Side-chain swaps in a nanobody against a SET domain methyltransferase

A tryptophan on a strand, offering its broad indole ring for packing, was the most distinctive residue of this site. The site also took in a helix bearing glutamate and histidine, and loops rich in aromatic and acidic residues. The target was a SET domain-containing protein-lysine N-methyltransferase from Verrucomicrobiota, and the binder a 113-residue nanobody. All structures and effects on binding were computed predictions, not measurements.

Target sequence: MSKIQKWTAEDFEIRTSTIEGAGMGLFARHAIGKEDTIGYYTGEVITEKEFHDPNRPFSAYVMWVTKDHILVGEGPKANYTRYINHDDEPNAFLVVSSRWKTARFQALRDIEPGEEILFDYGEDYWE

Starting nanobody: EVQLVESGGGVVQPGGSLRLSCVASRISIRRLMTAWYRQTPGNQRDWLATIIGSSFTSYADSVKGRFTVSRDNAKNTVYLQMNSLRPEDTALYYCRDLLYDYWGQGTLVTVSS

Computed backbone of the complex, before any changes:
Amino acid sequence: MSKIQKWTAEDFEIRTSTIEGAGMGLFARHAIGKEDTIGYYTGEVITEKEFHDPNRPFSAYVMWVTKDHILVGEGPKANYTRYINHDDEPNAFLVVSSRWKTARFQALRDIEPGEEILFDYGEDYWE
Amino acid sequence: EVQLVESGGGVVQPGGSLRLSCVASRISIRRLMTAWYRQTPGNQRDWLATIIGSSFTSYADSVKGRFTVSRDNAKNTVYLQMNSLRPEDTALYYCRDLLYDYWGQGTLVTVSS
Repeated sequence: MSKIQKWTAEDFEIRTSTIEGAGMGLFARHAIGKEDTIGYYTGEVITEKEFHDPNRPFSAYVMWVTKDHILVGEGPKANYTRYINHDDEPNAFLVVSSRWKTARFQALRDIEPGEEILFDYGEDYWE
Repeated sequence: EVQLVESGGGVVQPGGSLRLSCVASRISIRRLMTAWYRQTPGNQRDWLATIIGSSFTSYADSVKGRFTVSRDNAKNTVYLQMNSLRPEDTALYYCRDLLYDYWGQGTLVTVSS
């Protein structure tokens, strides 16, 4: 059974991040087990050239899946994972698949209810 | 707030090399996604190269094979090594933080005989 079916948007709360200056964050409503898939990053697909187009409005809500496949977490195609913020002491990690064009978050350790979900871009950003 | 300062620009002959530096303050460079751009008068800024993390790099076709982006976390600095410079590389060069959308003030590179 796929672990992506275990957790959905209703299992998380969006509220002010614990990270100063990060705006809104994503918080667990339930205990999340180590290695559970928290969710997949979704959005409009653009290329790096399109991302850097000066006529395109900037958004910090992006996920580089490959050099030419960037997910933009704006608008109705986005989901709750756009609110996952970065931290040096993460409780989640990012798994990027160039073959499947996906980026997903998995729990790095057990996450307690009420904890903010946090990941590290780090040196291991790509699979 | 993040601050980015470019340096290393100057005048160089065609075929020469320069290394540009982008020093970040108030945040560790290892947490930034950094890109280099250049701009000529009357034109929009053109993307050149991106570095994410320690090993993800990408380049615009116009500079691929001649320019290399890298970083030094201990110095909180991103570099753009520019080799085989051509007169059309003359421009104001900027670094940009892709996480918070901060830009440096630019450093001028002039390639002329």

Numbering runs sequentially along each chain and follows no antibody scheme. In the starting model, binder Met33, Ile52 and Leu98, one from each binding loop (CDR1, CDR2 and CDR3), met that tryptophan, target Trp64. Binder Tyr37, Trp47 and Thr50 hydrogen-bonded to target His52 on the helix. A script made each variant from the running best, initially this design, and swaps were carried forward only when the prediction improved.

1. The F56Y/S58P/L99T variant was predicted to associate less readily than the running best. In CDR2, binder Phe56 had rested against target Lys67 and Trp126, and Ser58 had hydrogen-bonded to target Glu48, while Leu99 in CDR3 only grazed the surface. Proline lacks serine's hydroxyl, a plausible cost, but the variant had no reliable placement from which to read new contacts.

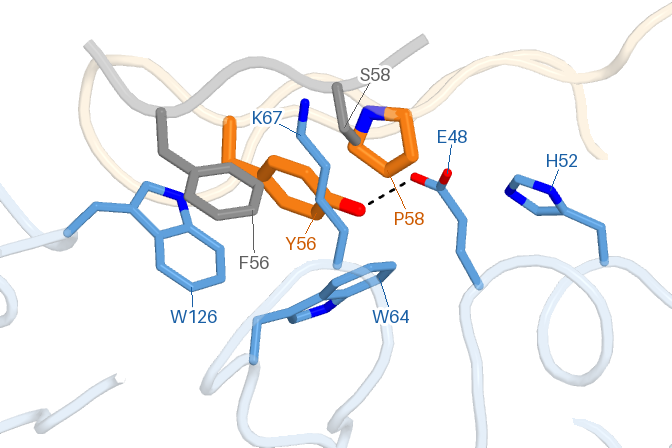
F56Y/S58P near target Glu48, Lys67 and Trp126, with old side chains gray, new ones orange and target residues blue. Throughout, dashed lines are the polar contacts of just the one model drawn; some don't hold up in repeat predictions, and the text doesn't count them.

2. Per the model, T57P probably impaired recognition of the target severely. Binder Thr57 in CDR2 had made no lasting target contact, yet the swap left the pose uncertain. Proline restricts the backbone and removes an amide hydrogen, so it may have distorted the stretch that presented binder Phe56 and Ser58.

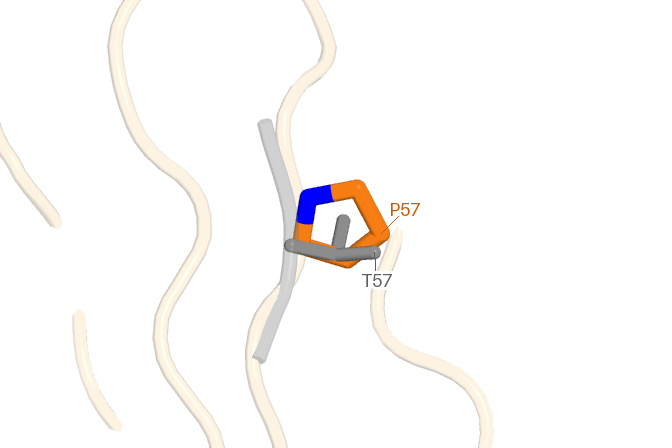
T57P laid onto the earlier pose, with no target residue close enough to draw.

3. Introducing I52L/L99N/D101E gave much looser predicted binding. Binder Ile52 had lain against target Trp64 and Tyr125, and Asp101 in CDR3 against target Phe58, while Leu99 made only glancing contact. The model could not place the variant confidently. Altered branching beside the tryptophan was one possible cause, though the swaps could not be separated here.

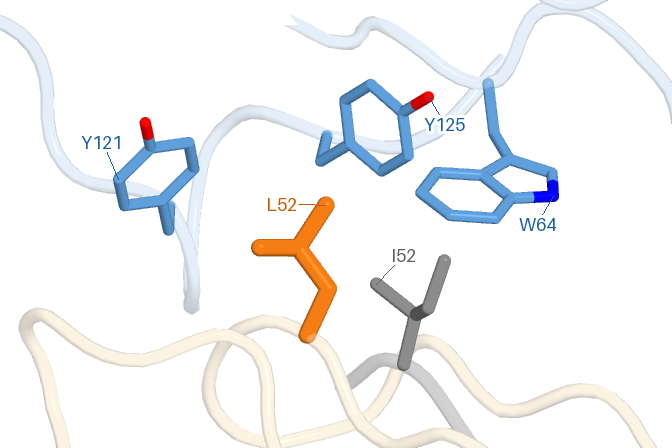
I52L beside target Trp64, Tyr121 and Tyr125.

4. The R31Y/Y100H/D101E variant was predicted to associate about as readily as the running best, and was not kept. Binder Arg31 in CDR1 had touched target His86 and Asp88; tyrosine kept the former contact and hydrogen-bonded to the latter. Binder His100 still skimmed target Phe58 and Glu101 still leaned on it, although Ile52 lost target Tyr125. The new side chains seemed to do much the same work as the old.

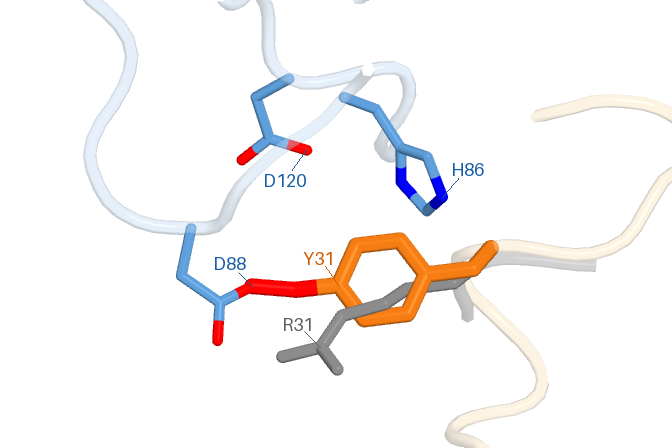
R31Y beside target His86, Asp88 and Asp120.

5. Per the model, A35Q/T50Q/D101V probably impaired recognition greatly. Binder Thr50 in CDR2 had hydrogen-bonded to target Glu48 and His52, with Ala35 just reaching that histidine and Asp101 on target Phe58. No dependable pose emerged. Two longer glutamines may have crowded the helix, though the valine could also have contributed.

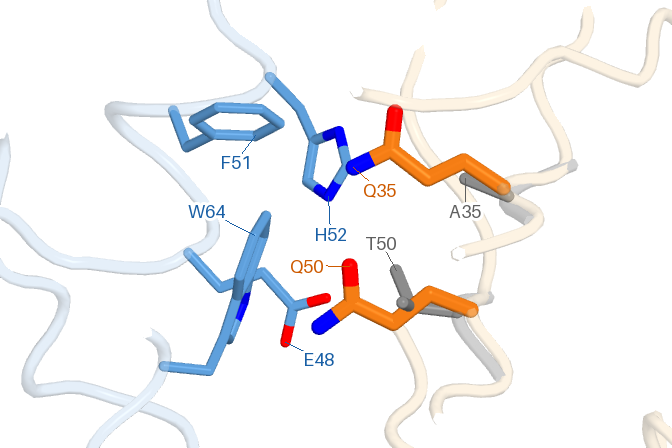
T50Q/A35Q laid onto the earlier pose, near target Glu48, Phe51, His52 and Trp64.

6. With T50Y/S58N/L99V, the model gave much looser binding. Besides changing the lightly engaged Leu99, this replaced binder Thr50 and Ser58, both hydrogen-bond partners of target Glu48, and the nanobody's position became uncertain. Tyrosine also has a hydroxyl, but holds it at the end of a ring, probably too far out to stand in for threonine.

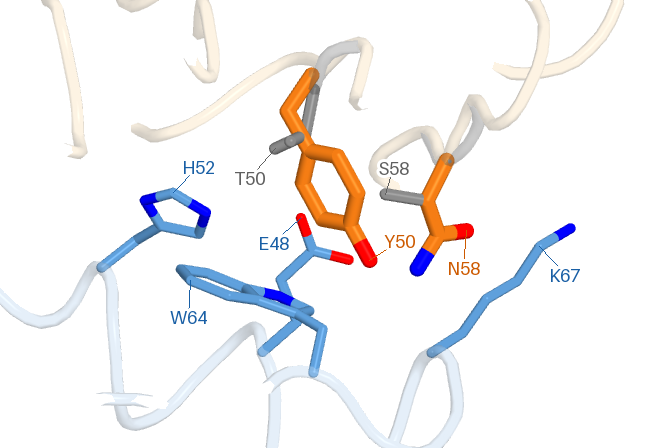
T50Y/S58N laid onto the earlier pose, near target Glu48, His52, Trp64 and Lys67.

7. The R31H/I52R/L98K variant was expected to associate less readily than the running best. Binder Arg31 had met target His86 and Asp88, while Ile52 and Leu98 both covered target Trp64, the leucine also reaching target Phe51 and His52. The new contacts could not be determined. Burying charged groups where hydrocarbon had been would mean stripping away their water, a likely penalty.

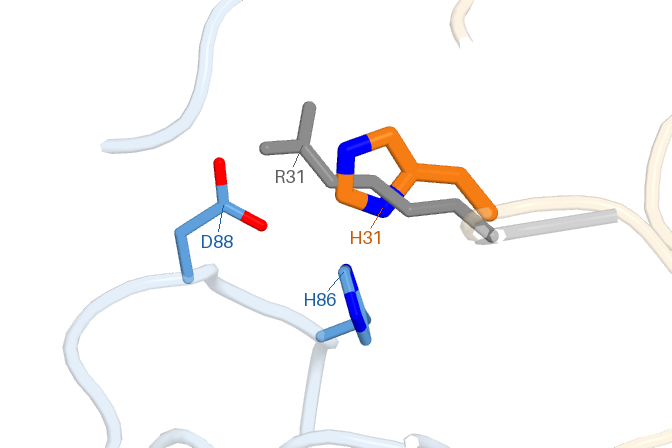
R31H laid onto the earlier pose, beside target His86 and Asp88.

8. Per the model, R31T/T50N/L99R probably enhanced recognition, and it became the running best. Binder Thr31 gave up arginine's contacts, Asn50 kept the hydrogen bonds to target Glu48 and His52, and Arg99 brushed target Phe58, Ala60 and His86, much as lightly as leucine had met its neighbours. Binder Ile52 also lost target Tyr125. These contacts did not explain the gain.

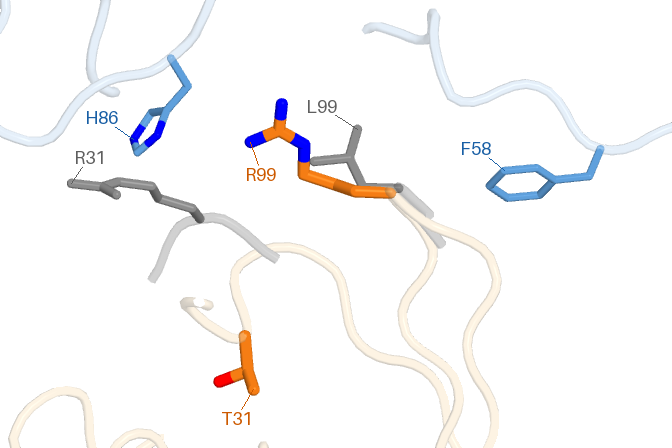
R31T/L99R near target Phe58 and His86, with the old binder laid onto the new pose.

9. Introducing N50T gave much tighter predicted binding, and this reversion was carried forward alongside Thr31 and Arg99. Both asparagine and threonine hydrogen-bonded to target Glu48 and His52, but with threonine, binder Arg30 reached target Gly122 and Arg99 settled against target Tyr121. The compact, less flexible side chain may have seated the nanobody better. The previous improvement had therefore carried an unfavorable swap with it.

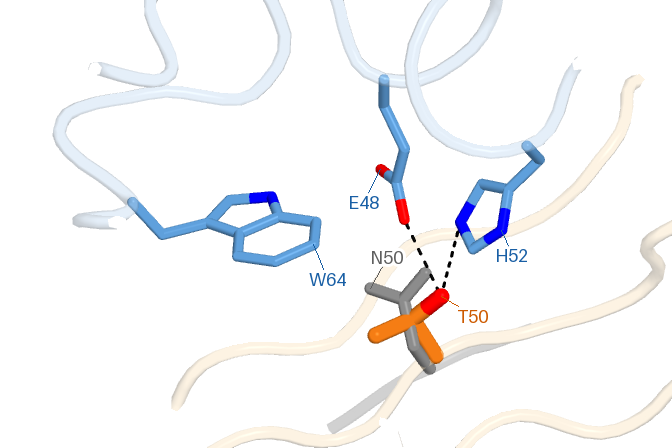
N50T beside target Glu48, His52 and Trp64.

10. The T31L/M33A/D101N variant was predicted to associate more readily and became the running best. Binder Thr31 had by now touched target His86, whereas Leu31 found no steady partner. Met33 had met target Val62 and Trp64, whereas Ala33 met target Tyr121; Asn101 stayed on target Phe58. Elsewhere, binder Leu32 gained target Tyr121, Thr50 gained target Trp64, and Ser54 bonded to the backbone of target Asp124, although Arg30 left target Gly122. A smaller residue at position 33 may have let its neighbours approach, but no variant isolated that swap.

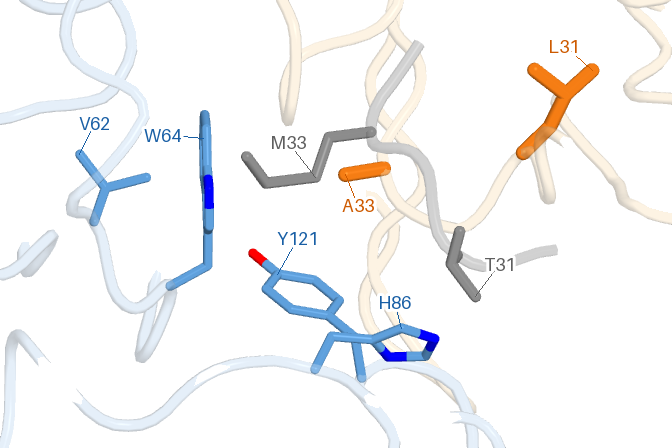
M33A/T31L near target Val62, Trp64, His86 and Tyr121.

11. Per the model, S55K/F56W/R99K probably impaired recognition severely. Binder Lys55 touched target Glu123 but gave up serine's hydrogen bond to target Trp126. Trp56 kept phenylalanine's partners and added target Glu48 and Lys67, while Lys99 lost arginine's hold on target Tyr121. Binder Ser54 also lost its hydrogen bonds to target Asp124. The larger ring's wider reach apparently could not repay these losses.

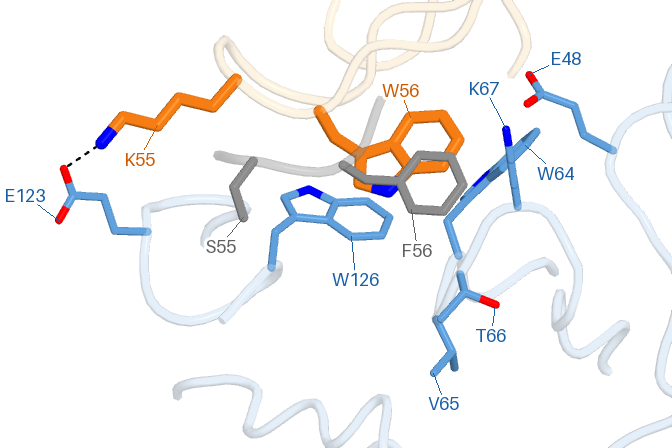
F56W/S55K near target Glu48, Trp64, Lys67, Glu123 and Trp126.

12. With R30L/S55H/F56L, computed binding was much looser. Binder Arg30 in CDR1 had formed salt bridges with target Asp88 and Asp120, which uncharged leucine could not replace. His55 only grazed target Trp126, serine's former hydrogen-bond partner, and Leu56 kept target Trp64 but no longer reached Thr66 or Trp126. Binder Ser54 again let go of target Asp124. Each swap removed an interaction, so any could have contributed.

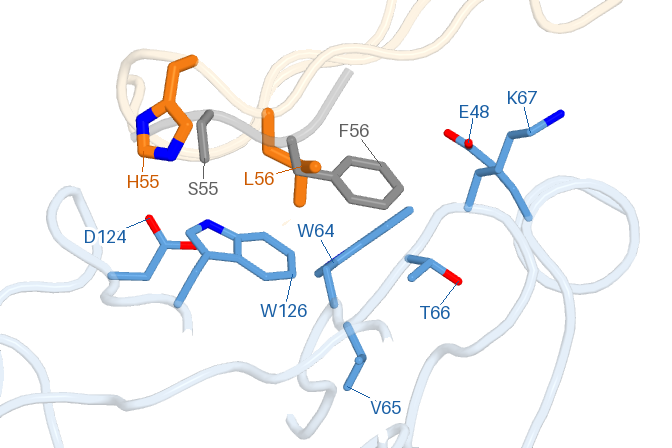
F56L/S55H near target Trp64, Thr66, Asp124 and Trp126.

13. The R30L/I52T/L98I variant was predicted to associate far less readily than the running best. It removed the charge behind binder Arg30's salt bridges, shortened Ile52 against target Trp64 and Tyr121, and moved the branch of Leu98 beside target Phe51 and Trp64. With no trustworthy pose to inspect, lost charge pairing and poorer fit around the tryptophan remained only plausible explanations.

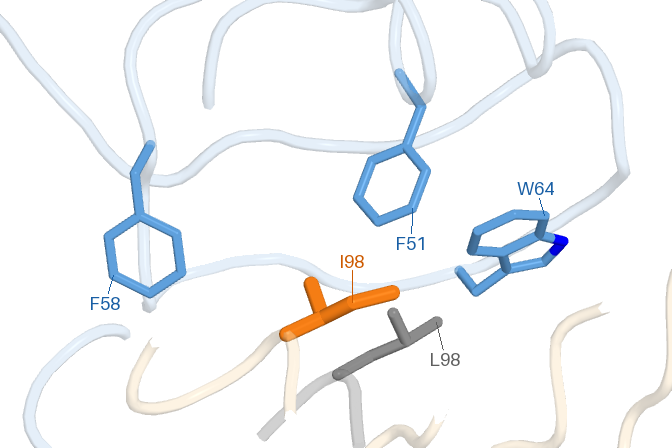
L98I beside target Phe51, Phe58 and Trp64.

14. Per the model, G53D probably impaired recognition greatly. Binder Gly53 in CDR2 had sat just within reach of target Tyr121, Gly122 and Asp124. Aspartate put a negative charge close to that of Asp124, and the neighbouring binder Ser54 lost its hydrogen bonds there. Repulsion was the simplest reading, although losing glycine's small size and backbone freedom could also have mattered.

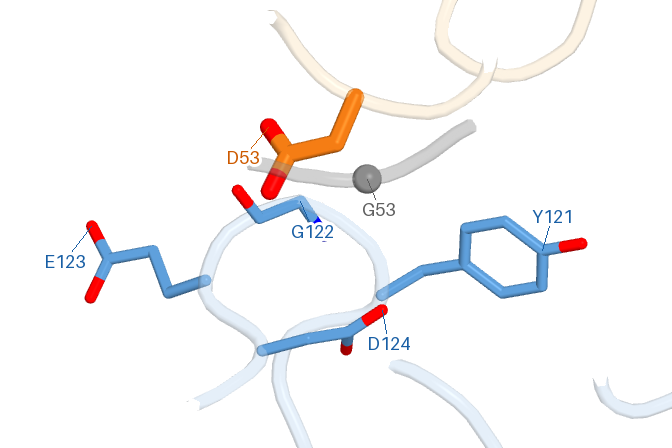
G53D beside target Tyr121, Gly122, Glu123 and Asp124.

15. Introducing L31R/T34I/N101D gave much looser predicted binding. Unlike leucine, binder Arg31 touched target His86 and formed a salt bridge with target Asp87. Position 34 still had no steady partner, and 101 stayed on target Phe58. The pose shifted, however, parting binder Leu32 from target Tyr121, Thr50 from target Trp64, and Ser54's backbone from target Asp124. The new salt bridge seemed not to compensate for the poorer overall fit.

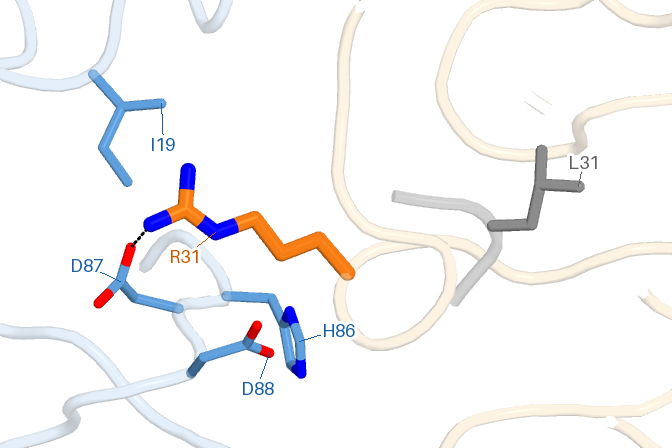
L31R near target His86, Asp87 and Asp88, with the old binder laid onto the new pose.

16. The A33M/R99L/N101D variant was expected to associate far less readily than the running best. All three swaps restored starting residues. Binder Met33 added contact with target Trp64, Leu99 met target His86 where arginine had met Tyr121, and Asp101 remained on target Phe58. Hydrogen bonds vanished from binder Ser54 to the backbone of target Asp124 and from Ser55 to target Trp126, suggesting that swaps in other loops had unsettled CDR2.

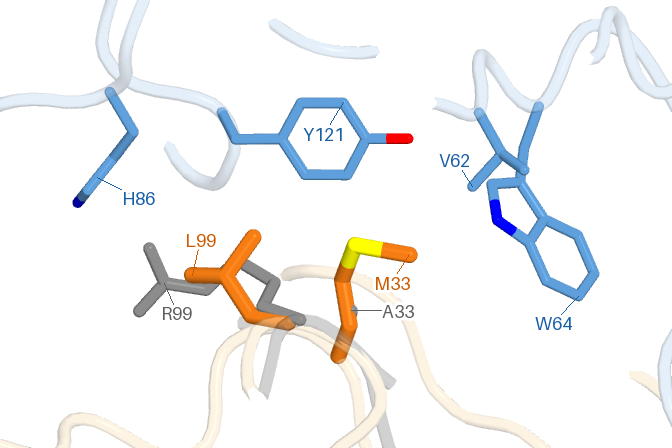
R99L/A33M near target Val62, Trp64, His86 and Tyr121.

17. Per the model, I52L probably impaired recognition severely. Leucine still met target Trp64 and Tyr121, and binder Leu32 and Tyr100 gained target His86 and Ala22, respectively. Yet binder Thr50 left target Trp64, and the backbone-mediated bonds between binder Ser54 and target Asp124 disappeared. Isoleucine and leucine are isomers, so side-chain shape probably mattered here, consistent with variant 3.

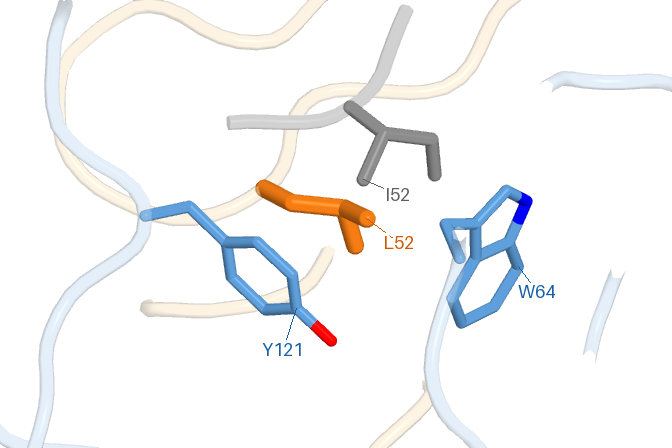
I52L beside target Trp64 and Tyr121.

18. With T50Y/F56A/R96F, modelled binding was much looser. Binder Thr50 had linked target Glu48, His52 and Trp64, Phe56 had spanned target Trp64, Thr66 and Trp126, and Arg96 in CDR3 had only skirted the site. The model settled on no clear arrangement. Added bulk at the helix and the missing ring at position 56 were both reasonable suspects.

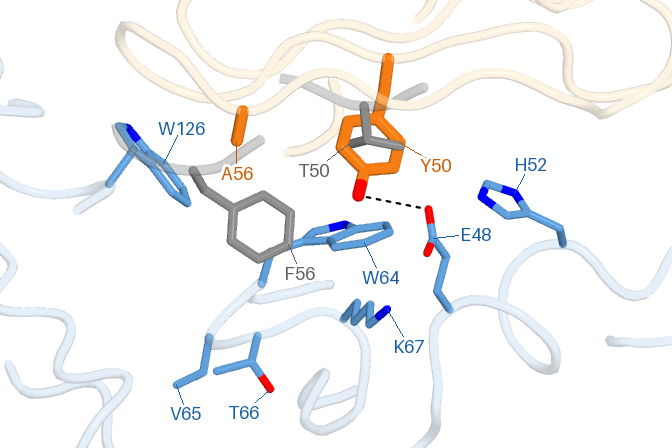
T50Y/F56A laid onto the earlier pose, near target Glu48, His52, Trp64, Thr66 and Trp126.

The best design overall was variant 10, which differed from the start by R31L/M33A/L99R/D101N. It was predicted to bind far better than the starting nanobody, and its interface was modelled with confidence.

Final nanobody: EVQLVESGGGVVQPGGSLRLSCVASRISIRLLATAWYRQTPGNQRDWLATIIGSSFTSYADSVKGRFTVSRDNAKNTVYLQMNSLRPEDTALYYCRDLRYNYWGQGTLVTVSS

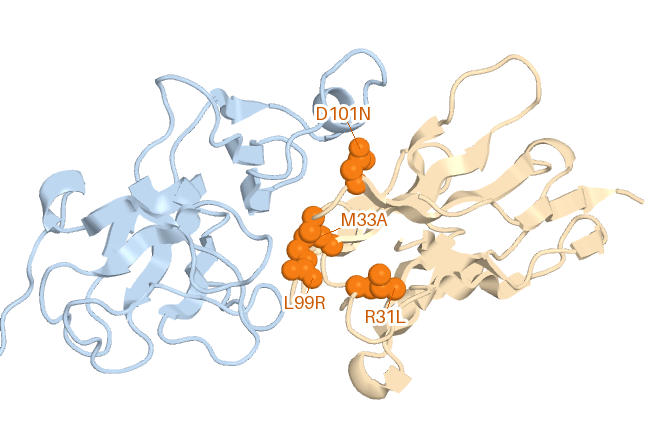
The whole final complex, with the target pale blue, the binder pale orange and side chains that differ from the start as orange spheres.

The predictions favored closely fitted hydrophobic side chains around target Trp64: binder Ile52, Phe56 and Leu98, with isoleucine's shape the most directly tested. At the target helix they favored small hydroxyl residues, Thr50 for Glu48 and His52 and Ser58 for Glu48, supported by the binder's framework Tyr37 and Trp47. In the preferred combination, binder Leu32, a small Ala33 and Arg99 gathered at target Tyr121, and Asn101 lay against target Phe58, while position 31 needed no steady contact. Polar links completed the interface: binder Arg30 with target Asp88 and Asp120, Asp61 with target Lys67, Ser54 with target Asp124, and Ser55 with target Trp126.

Single swaps argued against asparagine at binder position 50, leucine at 52, aspartate at 53 and proline at 57. Combined swaps cautioned, less directly, against bulk at 50 or 55, charge beside target Trp64, and removing binder Arg30. The predictions repeatedly favored keeping CDR2 hydrogen-bonded to target Asp124 over gaining contacts elsewhere.